Interviewer: How does an antibody grip a surface where acidic side chains lie among nonpolar ones? That is the problem at this site on a lipocalin-like domain-containing protein from Pseudomonadota.

The target sequence is: MNTRALIALAAGLALAGGACAQAGCPAAADVAQQQLLGLWRAEFADGGAGATLLLEPHPEYPQSVRGAINRGGERALVAGDADSGEFTLEESVNGRNISAVWLGDVVEGSCGREIRGTWKAEGNPRTRAFVLRRQ

The starting antibody Fv is: VH: QVQLQQSGAEVKKPGSSVKVSCKASGGTFSNYRISWVRQAPGQGLEWMGGIVPVLGAANYAQKFQGRVTITADESTSTAYMELSSLRSEDTAVYYCAQLRGPTQILLYWGKGTLVTVSS VL: SYVLTQPPSASGTPGQRVAISCSGSNSNTGSKGVHWYQQLPGAAPKLLIYSNNQRPSGVPDRFSGSNSGTSASLAISRLQSEDEADYYCAASENPFVPGVFGGGTKVTVL

Computed backbone of the complex, before any changes:
Amino acid sequence: MNTRALIALAAGLALAGGACAQAGCPAAADVAQQQLLGLWRAEFADGGAGATLLLEPHPEYPQSVRGAINRGGERALVAGDADSGEFTLEESVNGRNISAVWLGDVVEGSCGREIRGTWKAEGNPRTRAFVLRRQ
Amino acid sequence: QVQLQQSGAEVKKPGSSVKVSCKASGGTFSNYRISWVRQAPGQGLEWMGGIVPVLGAANYAQKFQGRVTITADESTSTAYMELSSLRSEDTAVYYCAQLRGPTQILLYWGKGTLVTVSS
Amino acid sequence: SYVLTQPPSASGTPGQRVAISCSGSNSNTGSKGVHWYQQLPGAAPKLLIYSNNQRPSGVPDRFSGSNSGTSASLAISRLQSEDEADYYCAASENPFVPGVFGGGTKVTVL
């Protein structure tokens, strides 16, 4: 009457369904501070030097991250967040001006580990396409 | 829900300075730019500049470069706009508004602060 | 400097469609998107349309936007008395400086 196939399928489906909502594999729209923390590698579509990004929690604002980037030996402080699947990050080399910006989207199905978008430096009209991957 | 609370109206003499405050609630202060937009009586909107509070990094419209200073205090979630060498044509309502920097979309607006410059 | 041009006024009767144009001073009107703000009499501006045609939650669907690349437009269908307000377009071609507003359009409901 109650077959093992039905019980196993229902239990398997319930467990698989529940796993999508957990911190281990968030949907793109659910990525927040926790999923942004740590070491990231950026690769640019133009083939230029990549970047290493280290993101830390802001000690007073749990919705945001801050940290540092090293791009081919250029260092800057960074701040940003992810909200509704959209990633934003701003760089400042000198703490007085915004030196570069990142605007991207968390890749759906990446479990919050891949972000794609554009990078732009102050004074340069060209944008550079990037892929940012959690290490 | 984000709310931006601005300081009260001010009356100033020409040649003086004014400092308007904008306190954010709702948890977005450190990352989002706090921008300042003014509106003279019967006139349109004029974008002055903004700051990314966690970086201390600011930008200014060329028209206001040298007269405006925008700062932030993360501990109180408050941004400030100081306009110096006031003239009668600086009479306006001064709004603060929040945006995510790269988007330049002014998502949340304060109610405005009237600054009147008269002798 | 970059300038956005709007007609100074527009009018209609209740139920009509009113459109407001927004054109950049170069041939490229808001390549990063045009945003629209509504300012009711005596009130602060509020976001009405962003990124050319995106409507925030709570904005009625009778407000719509478009951008041909050379001109942006805000349309108000089924015009209502509460739509009497000033409307501003905005764009930013450079994220490192403040953006610009158009001069504003006063919409009158007759």
């Amino acid at each position: 009457m109650n077959t093992r196939a039905l019980i196993a399928l229902a239990a398997g489906l319930a467990l698989a369904g529940g796993a999508c909502a957990q911190a281990g594999c968030p949907a793109a729209a659910d990525v927040a501070q926790q999923q942004l923390l740590g070491l990231w590698r950026a690769e640019f579509a133009d083939g230029g030097a990549g970047a290493t990004l280290l993101l830390e929690p802001h000690p007073e604002y749990p919705q945001s991250v801050r940290g540092a980037i090293n791009r081919g030996g250029e260092r800057a402080l960074v701040a940003g967040d992810a909200d509704s699947g959209e990633f934003t990050l701003e760089e400042s080399v000198n703490g007085r001006n915004i030196s570069a910006v990142w605007l991207g989207d968390v890749v759906e199905g990446s479990c919050g580990r891949e972000i794609r978008g554009t990078w732009k430096a102050e004074g340069n009209p060209r944008t550079r396409a990037f892929v940012l991957r959690r290490q | 829900q984000v709310q931006l609370q601005q300081s009260g109206a001010e009356v100033k003499k020409p040649g003086s300075s004014v400092k308007v405050s904008c306190k954010a609630s709702g948890g977005t202060f450190s990352n989002y730019r706090i921008s300042w937009v003014r509106q003279a009586p019967g006139q349109g909107l004029e974008w002055m500049g903004g700051i990314v509070p966690v970086l201390g990094a600011a930008n200014y419209a060329q028209k206001f470069q040298g007269r405006v200073t925008i700062t932030a205090d993360e501990s109180t979630s408050t941004a400030y706009m100081e306009l110096s060498s006031l003239r009668s044509e600086d009479t306006a309502v001064y709004y603060c508004a929040q945006l995510r920097g790269p988007t330049q979309i002014l998502l949340y607006w304060g109610k405005g602060t009237l600054v009147t410059v008269s002798s | 400097s970059y300038v956005l041009t709007q007609p100074p006024s527009a009018s209609g009767t209740p139920g009509q469609r009113v459109a407001i144009s927004c054109s950049g001073s170069n041939s490229n009107t808001g390549s990063k998107g045009v945003h629209w703000y509504q300012q009711l009499p005596g009130a602060a501006p509020k976001l009405l349309i962003y990124s050319n045609n995106q409507r925030p939650s709570g904005v009625p669907d009778r407000f719509s936007g478009s951008n041909s690349g050379t001109s942006a437009s805000l349309a108000i269908s089924r015009l209502q008395s509460e739509d009497e307000a000033d409307y501003y377009c905005a764009a930013s071609e450079n994220p490192f400086v403040p953006g610009v507003f158009g001069g504003g359009t006063k919409v009158t409901v007759l």

Designer: Covering nonpolar groups is generally favorable, while burying charges is costly. No binder here has been made or tested, so all structures and binding effects are predictions. H: and L: mark the binder's heavy and light chains, target residues have no prefix, and numbering runs sequentially along each chain.

Interviewer: In CDR-H2, H:Ala57 rests against Asn97 and Ile98. What does H:A57K do?

Designer: Predicted binding is greatly reduced, and the mutant has no reliable docking position. Lysine probably needs more room than this spot offers.

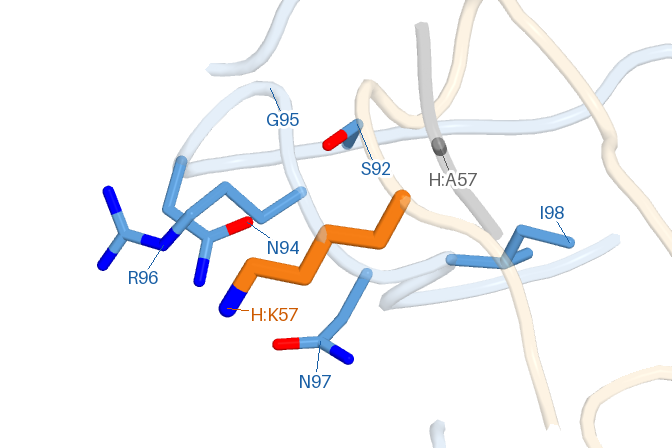
H:A57K is overlaid on the earlier pose near Asn97 and Ile98, with the old side chain gray, the new one orange and target residues blue. The close-ups each come from a single predicted structure, whose polar contacts are dashed; the description keeps to bonds found in a majority of the models.

Interviewer: Nearby, H:Leu55 touches Leu77, Val78, Ala79 and Glu90. What about H:L55A?

Designer: The predicted effect is strongly negative, with no convincing complex. Alanine is probably too short to cover that largely nonpolar patch.

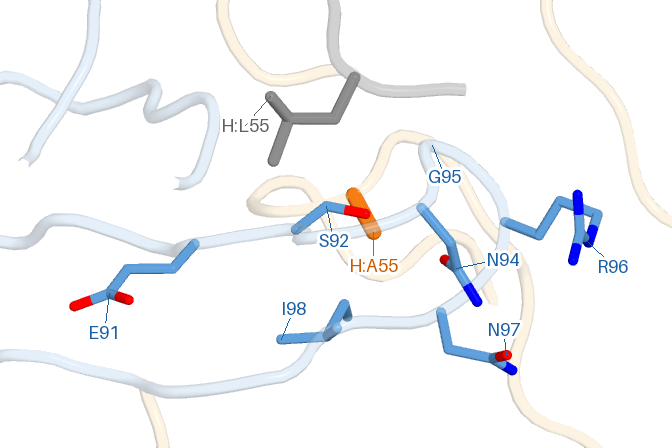
H:L55A is overlaid on the earlier pose near Ser92, Asn97 and Ile98.

Interviewer: H:Arg33 in CDR-H1 forms a salt bridge with Glu90 and touches Ile98. How does H:R33Y fare?

Designer: Predicted binding is sharply reduced, and the binder's placement becomes uncertain. Tyrosine has no positive charge to pair with Glu90, which is the likely cause.

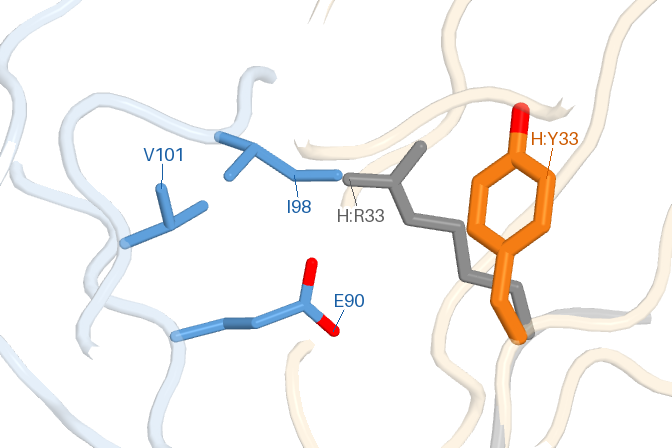
H:R33Y is overlaid on the earlier pose with Glu90, Ile98 and Val101.

Interviewer: In CDR-L3, L:Phe96 spans Ile98 through Val101 and Lys120 through Glu122. What comes of L:F96V?

Designer: The predicted effect is negative. Valine reaches only Glu90, Ile98 and Val101. The binder shifts, gaining salt bridges from H:Arg33 to Asp81 and H:Arg100 to Asp83, but these apparently cannot make up for the ring's broad coverage.

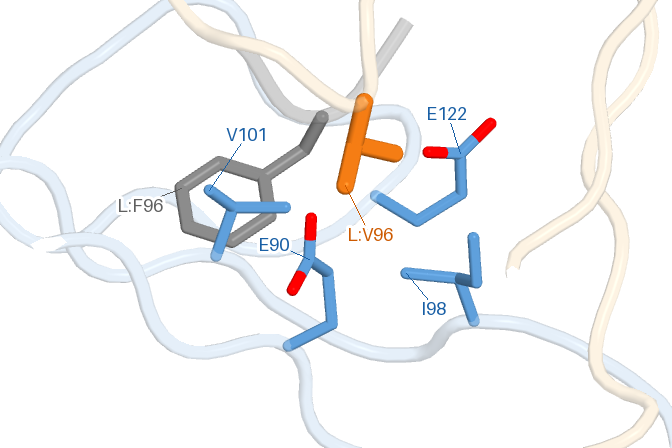
L:F96V is shown in the new pose with Glu90, Ile98, Val101 and Glu122.

Interviewer: H:Gly56 in CDR-H2 grazes Gly95 and Arg96, while H:Gly101 in CDR-H3 just reaches Glu90. What happens with H:G56P and H:G101R together?

Designer: Predicted binding is improved, and this mutant becomes the working design. H:Arg101 pairs with Glu90 and lies against Thr88 and Leu103, while H:Pro56 keeps glycine's light contacts. The binder shifts, so H:Arg33 leaves Ile98 for Thr88 and a salt bridge with Asp81, and H:Asn31 loses its hydrogen bond to Gly80. Arginine plausibly suits this acidic and nonpolar surface, and proline may stiffen its loop, but this pair cannot separate their contributions.

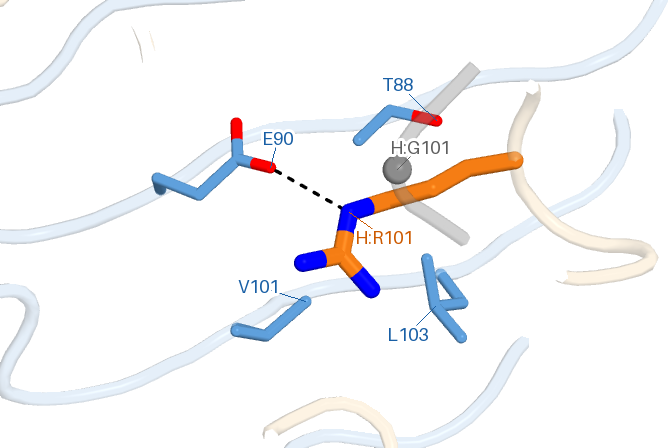
H:G101R is shown in the new pose with Thr88, Glu90, Val101 and Leu103.

Interviewer: H:Leu55 now also touches Ser92, and L:Phe96 still covers the stretches around Ile98 and Lys120. What of H:L55H with L:F96Y?

Designer: Predicted binding is greatly reduced, and no dependable arrangement emerges. Both replacements add polarity where nonpolar side chains fit closely, so either could be responsible.

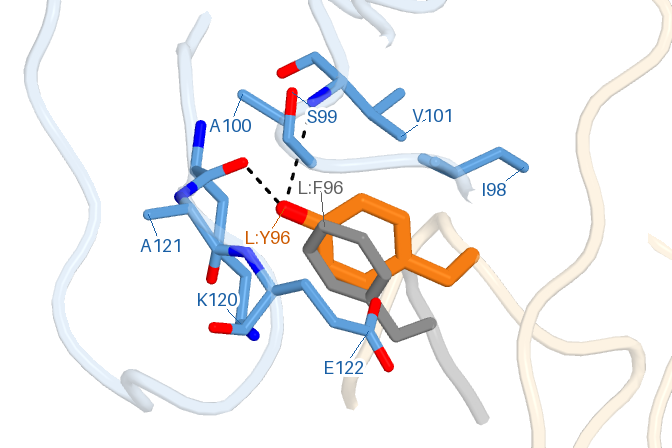
L:F96Y is shown with Ile98 through Val101 and Lys120 through Glu122.

Interviewer: H:Gln104 in CDR-H3 makes no consistent target contact. Does H:Q104L matter?

Designer: Its predicted effect is negative. Leucine makes no consistent contact either, and H:Val54 loses its packing against His58. The local contacts do not explain this.

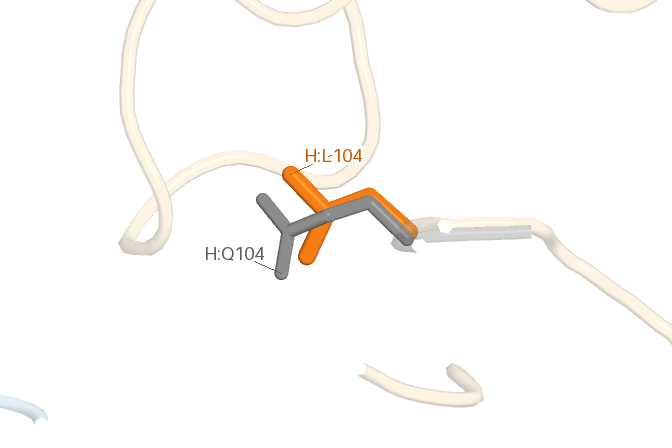
H:Q104L is shown with no target residue close enough to draw.

Interviewer: H:Asn31 in CDR-H1 brushes Gln63, Ser64 and Asp81. Suppose H:N31K accompanies H:L55F, at the leucine covering Leu77 through Ala79?

Designer: The predicted effect is strongly negative, leaving no trustworthy pose. Phenylalanine may be too bulky for the leucine's place, though the lysine could also be at fault.

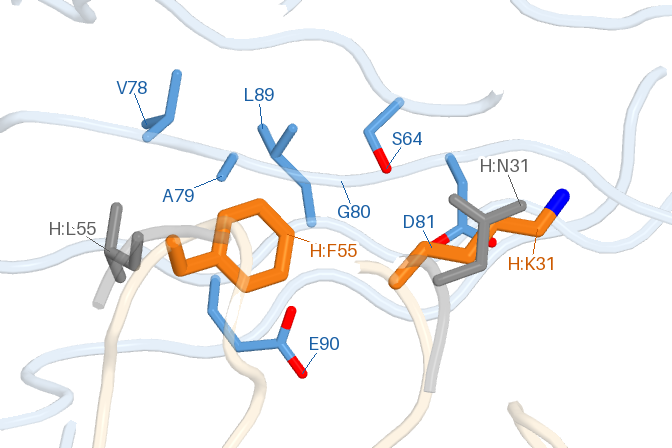
H:L55F and H:N31K are overlaid on the earlier pose near Ser64, Ala79, Asp81 and Glu90.

Interviewer: H:Asn59 in CDR-H2 sits against Ile98, and L:Asn94 in CDR-L3 skims Lys120. How do H:N59Y and L:N94D do?

Designer: Together they reduce predicted binding. Tyrosine only grazes Ile98, and aspartate forms no lasting pair with Lys120. H:Ala58 also loses a backbone hydrogen bond to Ile98, suggesting a disturbed CDR-H2, although neither replacement can be singled out.

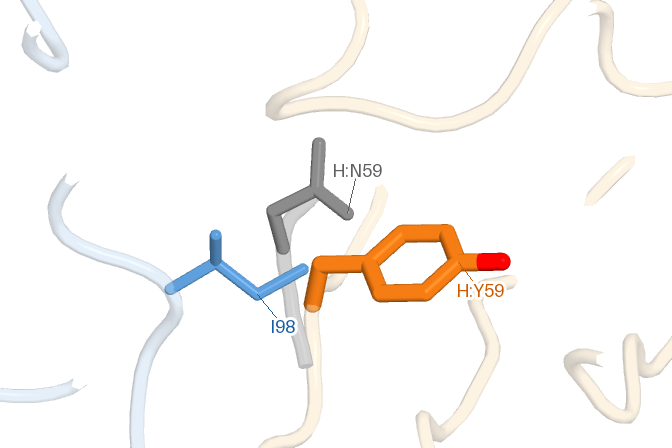
H:N59Y is shown beside Ile98.

Interviewer: H:Ser30 in CDR-H1 touches Tyr61, and H:Pro102 in CDR-H3 touches Glu86 and Leu103. What follows from H:S30R plus H:P102H?

Designer: A large reduction in predicted binding, with no clear placement on the target. Either larger side chain might crowd the interface, or losing proline might loosen CDR-H3.

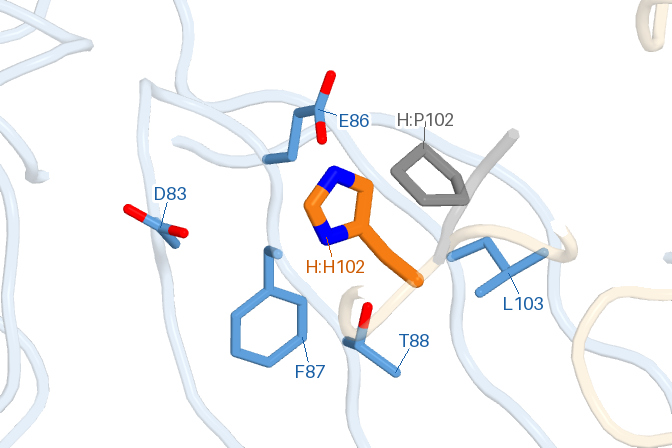
H:P102H is overlaid on the earlier pose near Glu86, Thr88 and Leu103.

Interviewer: Back at H:Ala57, against Asn97 and Ile98, what does H:A57L give?

Designer: A strongly negative predicted effect, and no credible complex. Since charged lysine and nonpolar leucine both fare badly, size is the likelier problem.

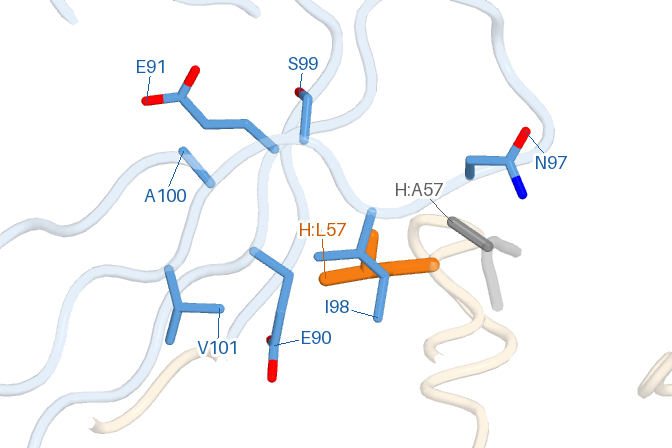
H:A57L is overlaid on the earlier pose near Glu90, Asn97 and Ile98.

Interviewer: H:Arg101 pairs with Glu90 and touches Thr88 and Leu103. How does H:R101L compare?

Designer: Predicted binding is reduced. Leucine keeps only Thr88, which suggests that arginine's charge and reach are useful here.

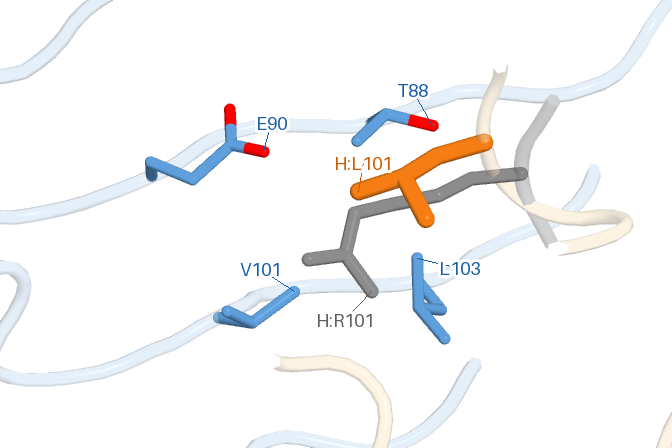
H:R101L is shown with Thr88, Glu90, Val101 and Leu103.

Interviewer: And H:R101I, replacing that same Glu90 partner?

Designer: The predicted effect is negative too. Isoleucine holds no consistent target contact. Like leucine, it cannot form the salt bridge, which probably contributes to both results.

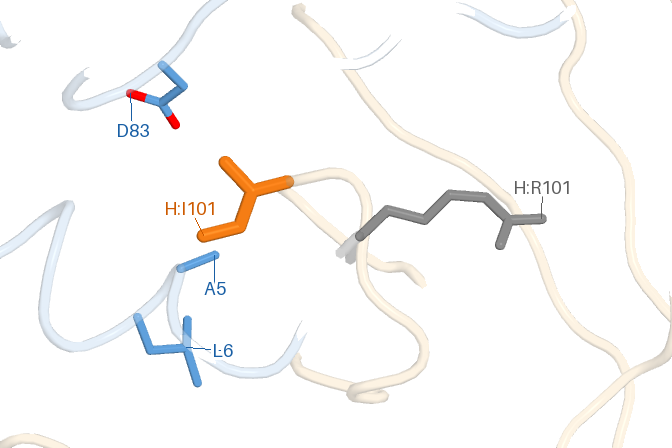
H:R101I is shown in the new pose with Ala5, Leu6 and Asp83.

Interviewer: What about H:N59I alone, where the asparagine meets Ile98?

Designer: This mutant has reduced predicted binding. Isoleucine still meets Ile98, but packing is lost between H:Arg33 and Thr88, H:Val54 and His58, and H:Pro102 and Leu103. The branched side chain may subtly alter how the binder sits.

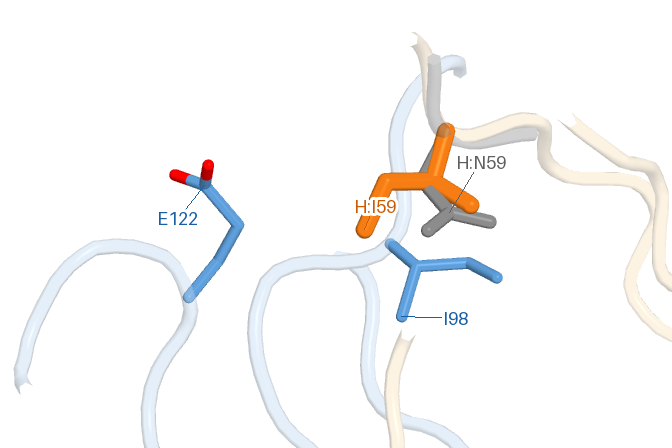
H:N59I is shown with Ile98 and Glu122.

Interviewer: H:Ala58 in CDR-H2 forms backbone-to-backbone hydrogen bonds with Arg96 and Ile98. What does H:A58P do?

Designer: Predicted binding is severely reduced, and the docking becomes unreliable. Proline has no backbone NH to donate and restricts the chain's shape, so it probably breaks that pairing.

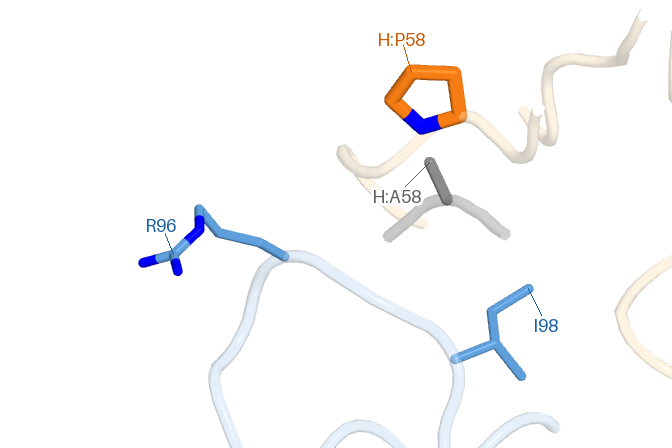
H:A58P is shown with Arg96 and Ile98.

Interviewer: H:Ile105 in CDR-H3 has no lasting contact with the target. What about H:I105V?

Designer: The predicted effect is positive, so the replacement joins the working design. Valine has no lasting contact either, and H:Asn59 loses its packing on Ile98. The contacts leave the gain unexplained.

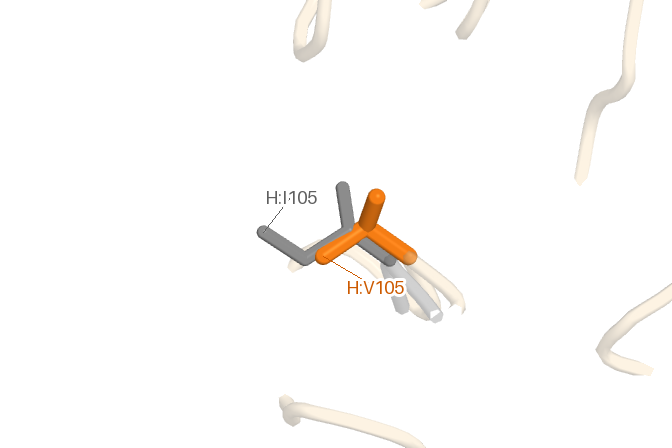
H:I105V is shown with no target residue close enough to draw.

Interviewer: H:Pro56 lightly touches Gly95 and Arg96, while L:Val97 in CDR-L3 has no regular target partner. How does H:P56G with L:V97L fare?

Designer: Predicted binding is reduced. Contacts at both positions stay the same, but H:Val54 loses its backbone hydrogen bond to His58, H:Arg33 its packing on Thr88, and framework H:Glu74 its packing on Tyr61. Glycine may loosen CDR-H2, though the light-chain replacement could also matter.

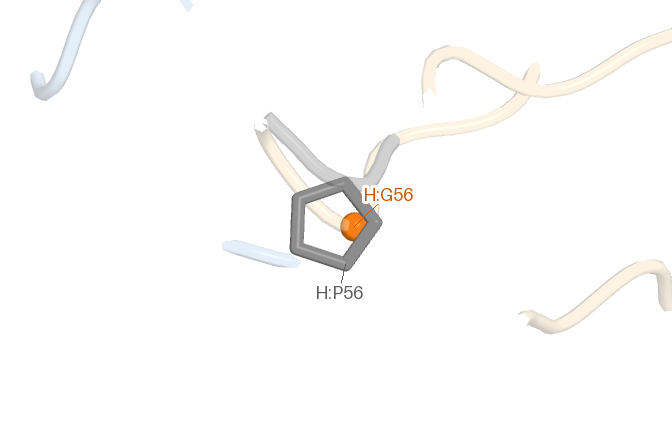
H:P56G is shown with no target residue close enough to draw.

Interviewer: Which design comes out best overall?

Designer: The one carrying H:G56P, H:G101R and H:I105V. Its predicted binding is greatly improved over the start, and its interface is modelled with confidence.

Its sequence is: VH: QVQLQQSGAEVKKPGSSVKVSCKASGGTFSNYRISWVRQAPGQGLEWMGGIVPVLPAANYAQKFQGRVTITADESTSTAYMELSSLRSEDTAVYYCAQLRRPTQVLLYWGKGTLVTVSS VL: SYVLTQPPSASGTPGQRVAISCSGSNSNTGSKGVHWYQQLPGAAPKLLIYSNNQRPSGVPDRFSGSNSGTSASLAISRLQSEDEADYYCAASENPFVPGVFGGGTKVTVL

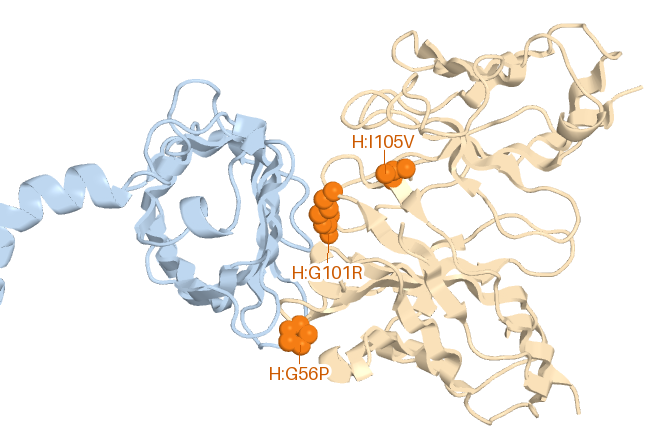
The whole final complex shows the target pale blue and the binder pale orange, with H:G56P, H:G101R and H:I105V as orange spheres.

Interviewer: So what does this target want from a binder?

Designer: The predictions favor long, positive side chains over its acidic strands: H:Arg33 pairs with Asp81 and Glu90, and H:Arg101 pairs with Glu90 while lying across Thr88, Val101 and Leu103. Around them they favor fitted nonpolar groups, with H:Leu55 on Leu77 through Ala79 and the broad ring of L:Phe96 across the Ile98 and Lys120 stretches. In CDR-H2 they favor a small H:Ala57 and an H:Ala58 backbone free to hydrogen-bond with the target. H:Pro56 and H:Val105 are worth keeping, though any benefit seems indirect and the proline's is never isolated.

They argue against enlarging H:Ala57, putting proline in place of H:Ala58, shrinking H:Leu55 or L:Phe96, and trading either arginine for an uncharged side chain. Added hydrophobicity is no shortcut either, since H:N59I and H:Q104L both reduce predicted binding.